The site on this Babesia P25-alpha family protein poses a problem of mixed chemistry. A helix exposes isoleucine and valine side chains among aspartates, an asparagine and a lysine, and a basic loop follows it. A binder has to cover the nonpolar surface while accommodating the polar groups around it. Here the binder is a 67-residue minibinder. All structures are predicted, and every outcome comes from scoring their interfaces, so nothing has been measured.

Target sequence: MASSELHQIYQHYINKSTGQLEGRMFVKIFKQANLLDQKLNTNDLDIIFVKHRTKGSRTMDFSGFEKAIQAAAVALGIDYQEIVERVLKAGAPVYAGTETLPVRFYDDKNSYTGVHAHGGPSVK

Starting design: SLDDLSDEEESRMMDEFLRLYKKWRRLKAEGKTGEEEFKRARRRLRRMLKRYFPSDQSYGILEELSQ

Co-folded model of the target and the binder:
């Protein structure tokens, strides 16, 4: 069962300010896993997100995320384990300007490389 | 807003919305944009979006419906 590993991915994608998954980051999970196609586009994901969001909020808790992943699997015609494996393989979020970097895990910040855009700070 | 519906009502509404959206997309792909069924589906989808969806989560669908 990959539920614990999936929870770790969820934790990497949440917005720290809200403590839950936002719609933009939910879509990013699928973009990064290369799961978008004719059967599952961003509009489909928006619908799935709204259906499974935490009631009264614009965010999704982990239970809703699991249900949303299952709904996406049905739309793609693959089973739950397969879609979860694809999401896990894609790993933690990769942001614009870092797409050539290795898959990050547990908040492996590239702030050092960002600061070193000019060959790194000579300052200590 | 969906938040005003019971859980059962919300589930039925979202399932109906998804079914209608897939129907509308199929009709569009088949070139049936002049048919009444297509126009009714689009009109109902827009009404459901305005009534139930947060505006920031409906923009892409509304844009697609206007094509």
């Amino acid at each position: 069962m990959a539920s614990s590993e999936l929870h770790q991915i969820y934790q990497h994608y949440i917005n720290k300010s809200t403590g839950q998954l936002e719609g933009r980051m939910f879509v990013k999970i699928f973009k990064q896993a290369n799961l978008l196609d004719q059967k599952l586009n961003t509009n489909d994901l928006d619908i799935i997100f709204v259906k499974h969001r935490t009631k009264g909020s614009r965010t999704m808790d982990f239970s809703g995320f699991e249900k949303a992943i299952q709904a996406a699997a049905v739309a793609l015609g693959i089973d739950y384990q397969e879609i979860v494996e694809r999401v896990l393989k894609a790993g933690a979020p990769v942001y614009a300007g870092t797409e050539t970097l290795p898959v990050r895990f547990y908040d492996d910040k590239n702030s050092y490389t960002g600061v070193h855009a000019h060959g790194g700070p000579s300052v200590k | 807003s969906l938040d005003d519906l019971s859980d059962e009502e919300e589930s039925r509404m979202m399932d109906e919305f998804l079914r209608l959206y897939k129907k509308w997309r199929r009709l569009k792909a088949e070139g049936k944009t002049g048919e009444e069924e297509f126009k009714r589906a689009r009109r109902r989808l827009r009404r459901m979006l305005k009534r139930y969806f947060p505006s920031d989560q409906s923009y892409g669908i509304l844009e697609e419906l206007s094509q």

In the starting model, the binder's first helix lays Met14, Phe17, Leu18 and Tyr21 against target Ile47, while its third helix meets target Asn43 and Val50. Salt bridges line the edges. Each design makes a mutation in the binder and is compared with the baseline, the best design so far.

E10Q gives higher predicted affinity. Binder Glu10 forms a salt bridge with target Lys55, whereas Gln10 only grazes Lys51, Arg53 and Lys55. The contacts do not explain the gain, although removing a charge from this very acidic stretch of the binder may ease internal repulsion. The mutation enters the baseline.

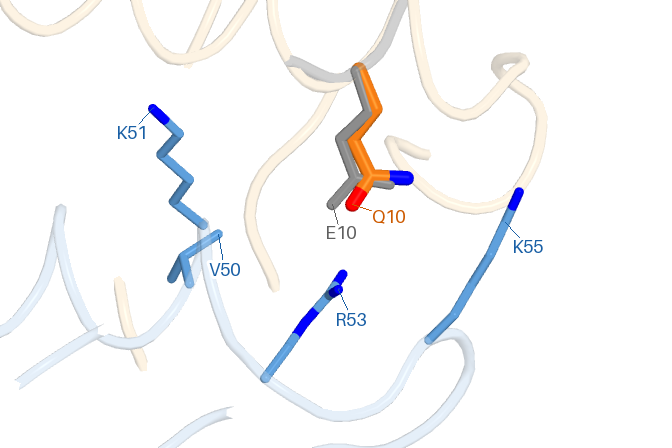
E10Q near target Val50, Lys51, Arg53 and Lys55, with the old side chain in gray, the new one in orange and target residues in blue. Each close-up shows one of several predicted models, with close polar atoms joined by dashes; the text goes by what most predictions agree on, which may be fewer bonds.

With S6D, the score is essentially unchanged. Ser6, in the binder's opening loop, only skims target Lys55, and Asp6 does the same. A nearby opposite charge seems to offer little when no salt bridge forms, and the baseline keeps serine.

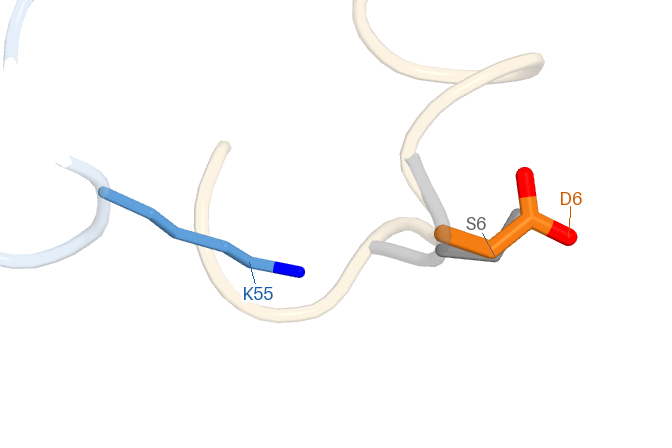
S6D beside target Lys55.

Y21T is far inferior by the score. In this baseline, binder Tyr21 rests against target Asn43 and Ile47 and hydrogen-bonds to Asn43. The threonine variant cannot be placed on the target with confidence. Its short, beta-branched side chain probably cannot cover the surface that the ring does.

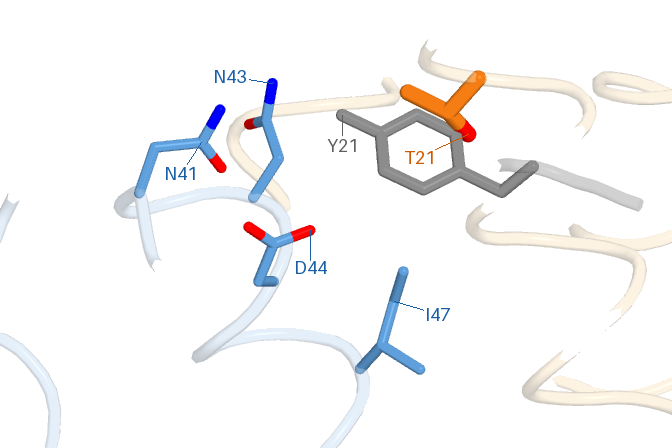
Y21T with target Asn41, Asn43, Asp44 and Ile47.

Predicted affinity is lower for E64L. Glu64, in the binder's third helix, hydrogen-bonds to target Asn43, which leucine can only lean against. The binder shifts: Arg25 gains a hydrogen bond to target Asn41, but the Met14–Ile47, Lys22–Asp44 and Gln57–Val50 contacts (binder residue first) disappear. The Glu64 hydrogen bond may help hold the binder in register.

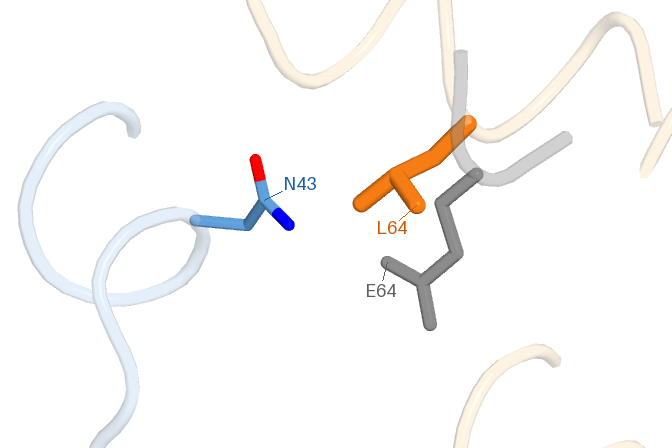
E64L next to target Asn43.

F17Y brings much lower predicted affinity. Binder Phe17 lies against target Ile47, and the tyrosine variant yields no reliable complex. The only addition is a hydroxyl, which may be crowded or buried without a partner in this nonpolar spot.

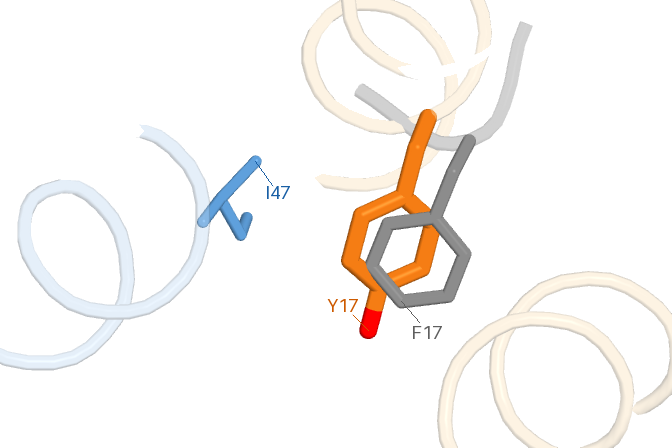
F17Y against target Ile47.

D56E is superior by the score. Asp56, in the binder's third helix, forms a salt bridge with target Arg58, while Glu56 just brushes Gly23, Arg24 and Arg58. Binder Lys22 also loses its bridge to target Asp44. However, binder Phe53 now reaches target Ile47, Pro54 meets Val50, and Gln57 meets Asp46. The benefit plausibly comes from this closer seating of the neighbors. The baseline becomes E10Q/D56E.

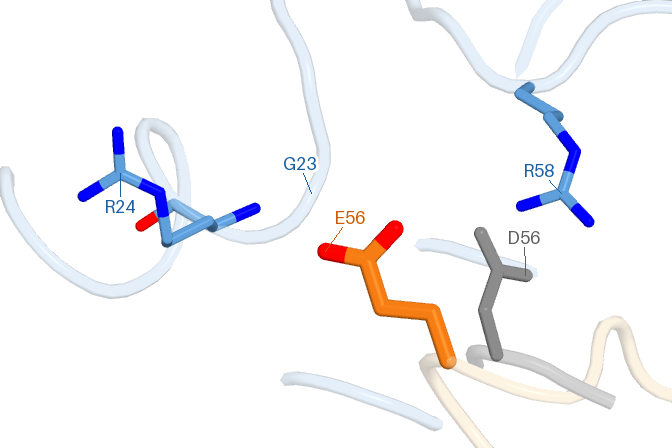
D56E with target Gly23, Arg24 and Arg58.

R25L leaves predicted affinity about level. Arg25, in the binder's first helix, pairs with target Asp44, and leucine makes no lasting contact with the target. That salt bridge appears dispensable, but removing it gains nothing, so arginine stays.

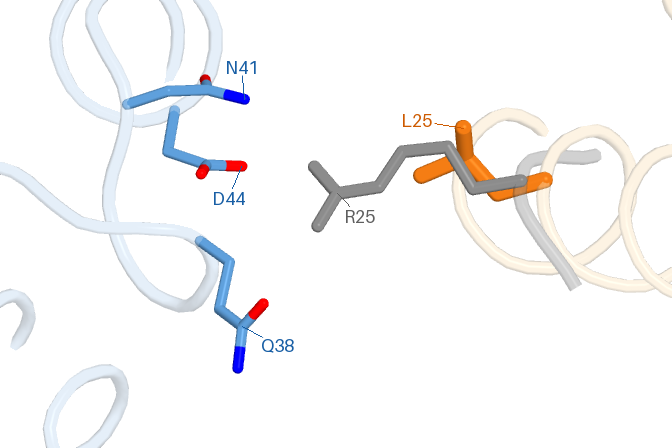
R25L near target Gln38, Asn41 and Asp44.

By the score, I61A is far inferior. Ile61, in the binder's third helix, touches target Asn43 and Ile47 and makes a backbone hydrogen bond to Asn43. Alanine keeps the Asn43 interactions but falls short of Ile47, probably leaving a gap. Binder Tyr21 gains contact with Asn43, while Asp3 loses touch with target Gly56.

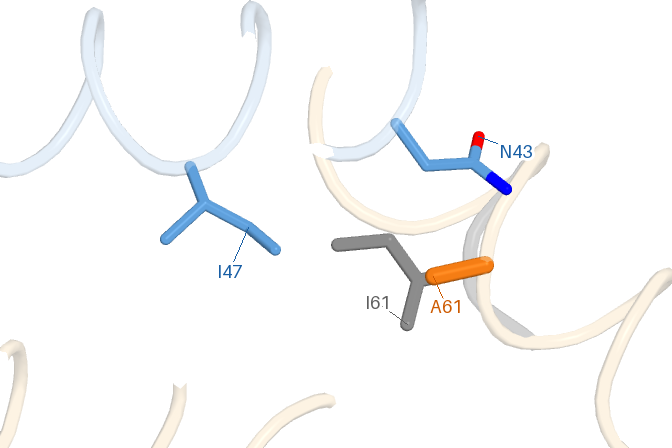
I61A with target Asn43 and Ile47.

For I61Q, predicted affinity is much lower. No dependable placement emerges, so there are no new contacts to compare with those of isoleucine. Glutamine has enough length, but its amide is likely a poor match for the hydrocarbon of target Ile47.

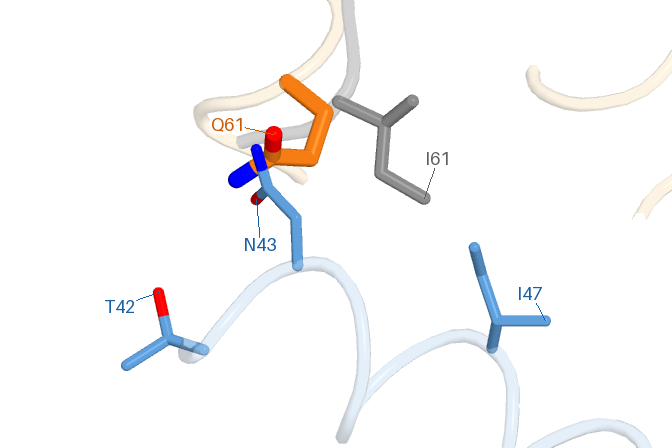
I61Q laid onto the earlier design's pose, with target Thr42, Asn43 and Ile47.

I61V scores as far inferior to the baseline. Valine retains the backbone hydrogen bond and touches both target Asn43 and Ile47. Elsewhere, binder Glu56 settles against target Arg58, while the Asp3–Gly56 and Gln57–Asp46 contacts vanish. These changes hardly account for so large a drop, but the results at position 61 together suggest a need for isoleucine's full nonpolar volume.

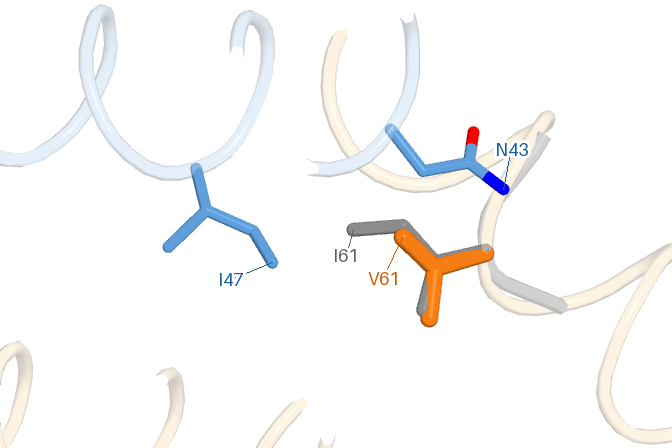
I61V with target Asn43 and Ile47.

G60D lowers predicted affinity sharply. Binder Gly60 makes a backbone hydrogen bond to target Asn43. Aspartate puts a negative charge close to target Asp46, and neighboring Ile61 loses its own backbone bond to Asn43. Binder Lys22 gains bonds to target Lys39 and Asp44, without rescuing the design. Both added bulk and charge repulsion may contribute.

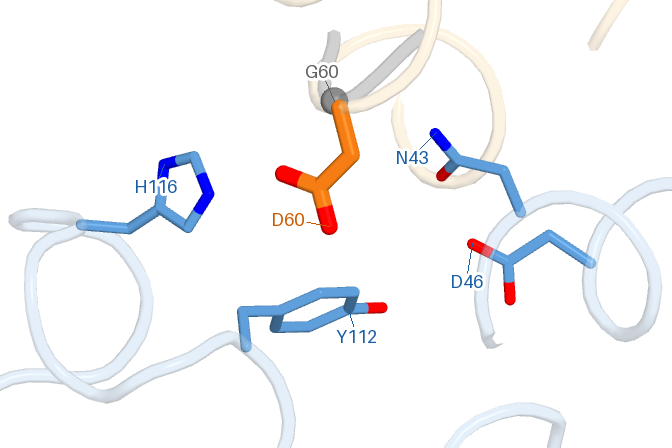
G60D with the old binder laid onto the new pose, showing target Asn43, Asp46, Tyr112 and His116.

The score for Q57N is about the same as the baseline's. Gln57, in the binder's third helix, lies across target Asp46, Phe49 and Val50. The shorter asparagine keeps Asp46 and Val50, suggesting that reaching Phe49 matters little. Glutamine is retained.

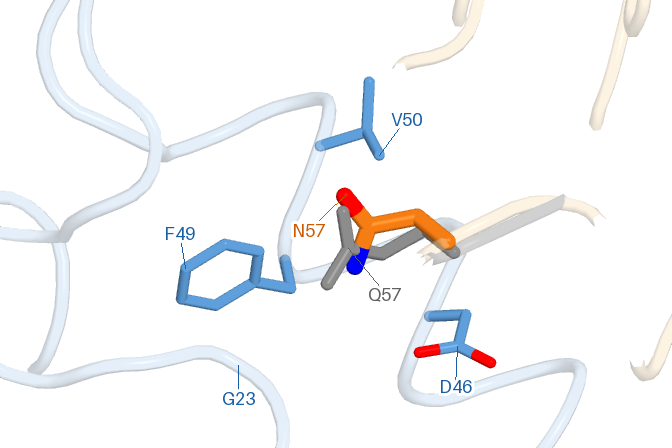
Q57N with target Gly23, Asp46, Phe49 and Val50.

R25N has much lower predicted affinity. Like leucine, asparagine gives up the salt bridge to target Asp44 and finds no stable partner, so that loss alone cannot be the cause. Here binder Gly60 also loses its backbone bond to target Asn43. Asparagine favors helices less than arginine or leucine does, and may unsettle the first helix.

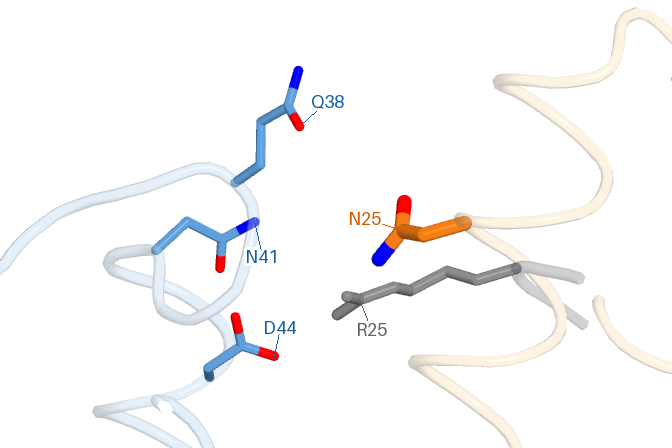
R25N near target Gln38, Asn41 and Asp44.

E64V proves far inferior by the score. The variant has no trustworthy bound arrangement. Valine cannot reproduce the hydrogen bond from binder Glu64 to target Asn43, and its beta-branching may also strain the helix, which could explain why it fares worse than leucine.

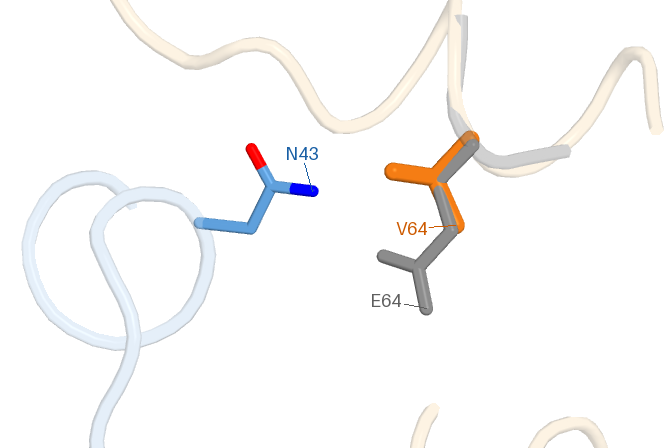
E64V laid onto the earlier design's pose, beside target Asn43.

Q57M gives lower predicted affinity. Methionine keeps target Phe49 and Val50 and extends to Arg53 and Arg58, but leaves Asp46. Binder Tyr21 and Lys22 pick up hydrogen bonds, while Asp3 slips off target Gly56. Since glutamine and asparagine both touch Asp46 and score alike, an amide there may be worth more than extra reach.

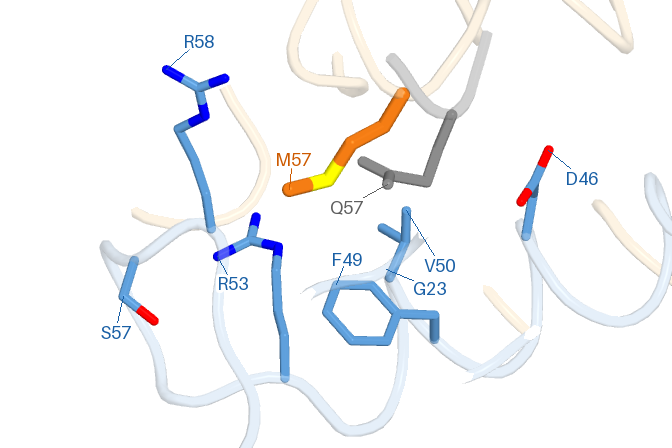
Q57M with target Gly23, Asp46, Phe49, Val50, Arg53, Ser57 and Arg58.

L18W is far superior by the score. Leu18, in the binder's first helix, touches only target Ile47. Tryptophan keeps that contact and spreads onto Asp44, Ile48 and Ala75. Its broad indole ring probably buries nonpolar surface that leucine leaves uncovered. The baseline becomes E10Q/L18W/D56E.

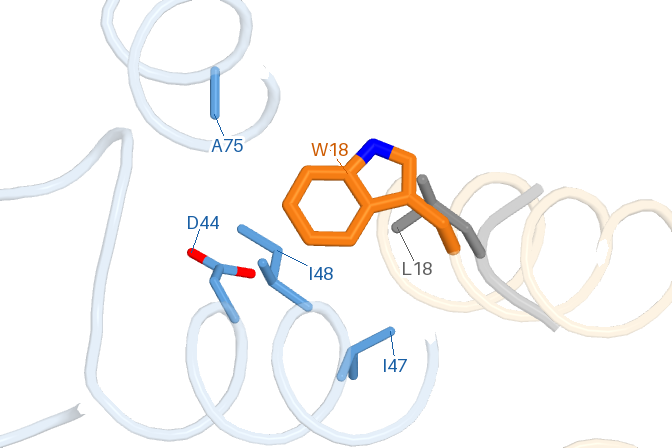
L18W with target Asp44, Ile47, Ile48 and Ala75.

Predicted affinity holds roughly steady with Y21F. In this baseline, binder Tyr21 simply rests on target Ile47, and phenylalanine does likewise, while Arg25 gains a hydrogen bond to target Asn41. Taken with Y21T, this suggests that the ring matters and the hydroxyl is optional. Tyrosine remains.

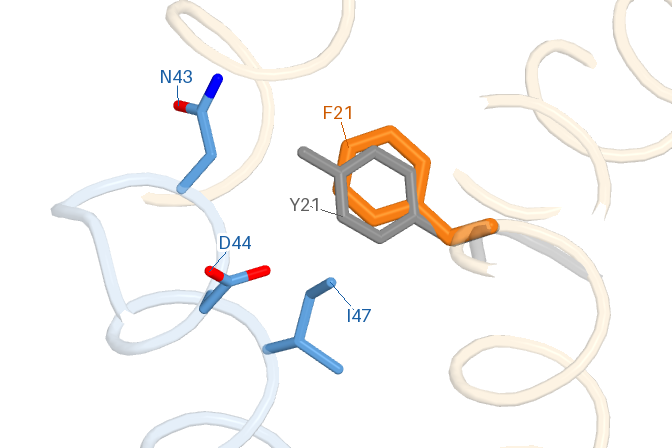
Y21F with the old binder laid onto the new pose, showing target Asn43, Asp44 and Ile47.

With G60Q, predicted affinity is much lower. In place of glycine's backbone bond to target Asn43, glutamine contacts target Lys109 and the binder moves. The Phe53–Ile47, Pro54–Val50 and Gln57–Asp46 contacts are lost. Because a neutral side chain fares badly, as aspartate does, lack of room is the likelier shared cause.

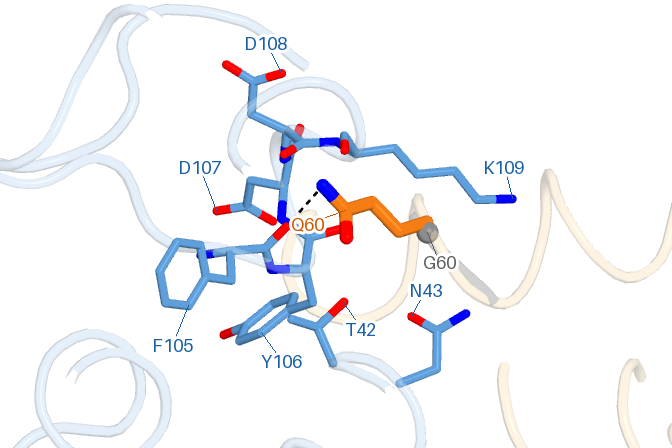
G60Q with the old binder laid onto the new pose, showing target Thr42, Asn43, Phe105, Tyr106, Asp107, Asp108 and Lys109.

E64F is far inferior by the score. Phenylalanine leans on target Asn43 without glutamate's hydrogen bond. Binder Tyr21 and Arg25 find new bonds to target Asp44 and Gln38, but the Met14–Ile47, Trp18–Ala75 and Gln57–Phe49 contacts are lost. Every nonpolar replacement tried at position 64 scores lower, which points to a need for a polar partner to Asn43.

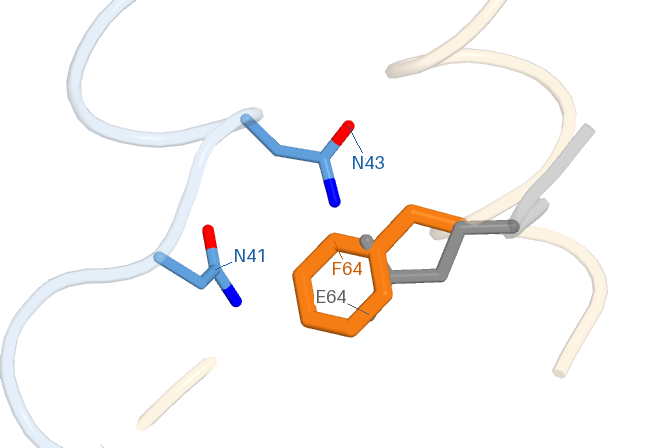
E64F with target Asn41 and Asn43.

The best design overall is E10Q/L18W/D56E. Its interface is modelled with confidence, and its predicted affinity is much higher than that of the starting design.

Final design: SLDDLSDEEQSRMMDEFWRLYKKWRRLKAEGKTGEEEFKRARRRLRRMLKRYFPSEQSYGILEELSQ

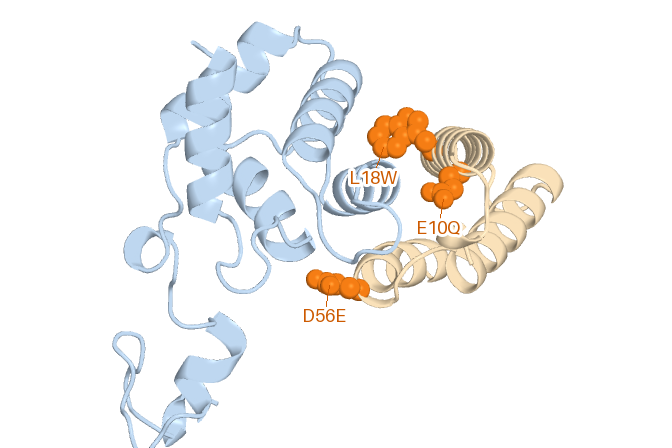
The whole final complex, with the target in pale blue, the binder in pale orange and the side chains that differ from the start as orange spheres.

The predictions favor a binder that encloses target Ile47 in well-fitted nonpolar side chains: phenylalanine at binder position 17, an aromatic ring at 21, isoleucine at 61, and tryptophan at 18 to extend coverage to target Ile48 and Ala75. Binder Met14, Phe53 and Pro54 cover target Val50 in the model, though they are not varied here. Target Asn43 is best served by the backbone at binder positions 60 and 61, with glycine at 60 allowing a close approach, and by a hydrogen bond from Glu64. An amide side chain suits position 57, beside target Asp46.

The peripheral salt bridges tested appear less important. The predictions prefer glutamine at binder position 10 and glutamate at 56, although each gives up a bridge, and they accept either helix-friendly residue tried at 25. They disfavor smaller side chains at 21 or 61, added polarity at 17 or 61, bulk at 60, asparagine at 25, and nonpolar replacements at 57 or 64.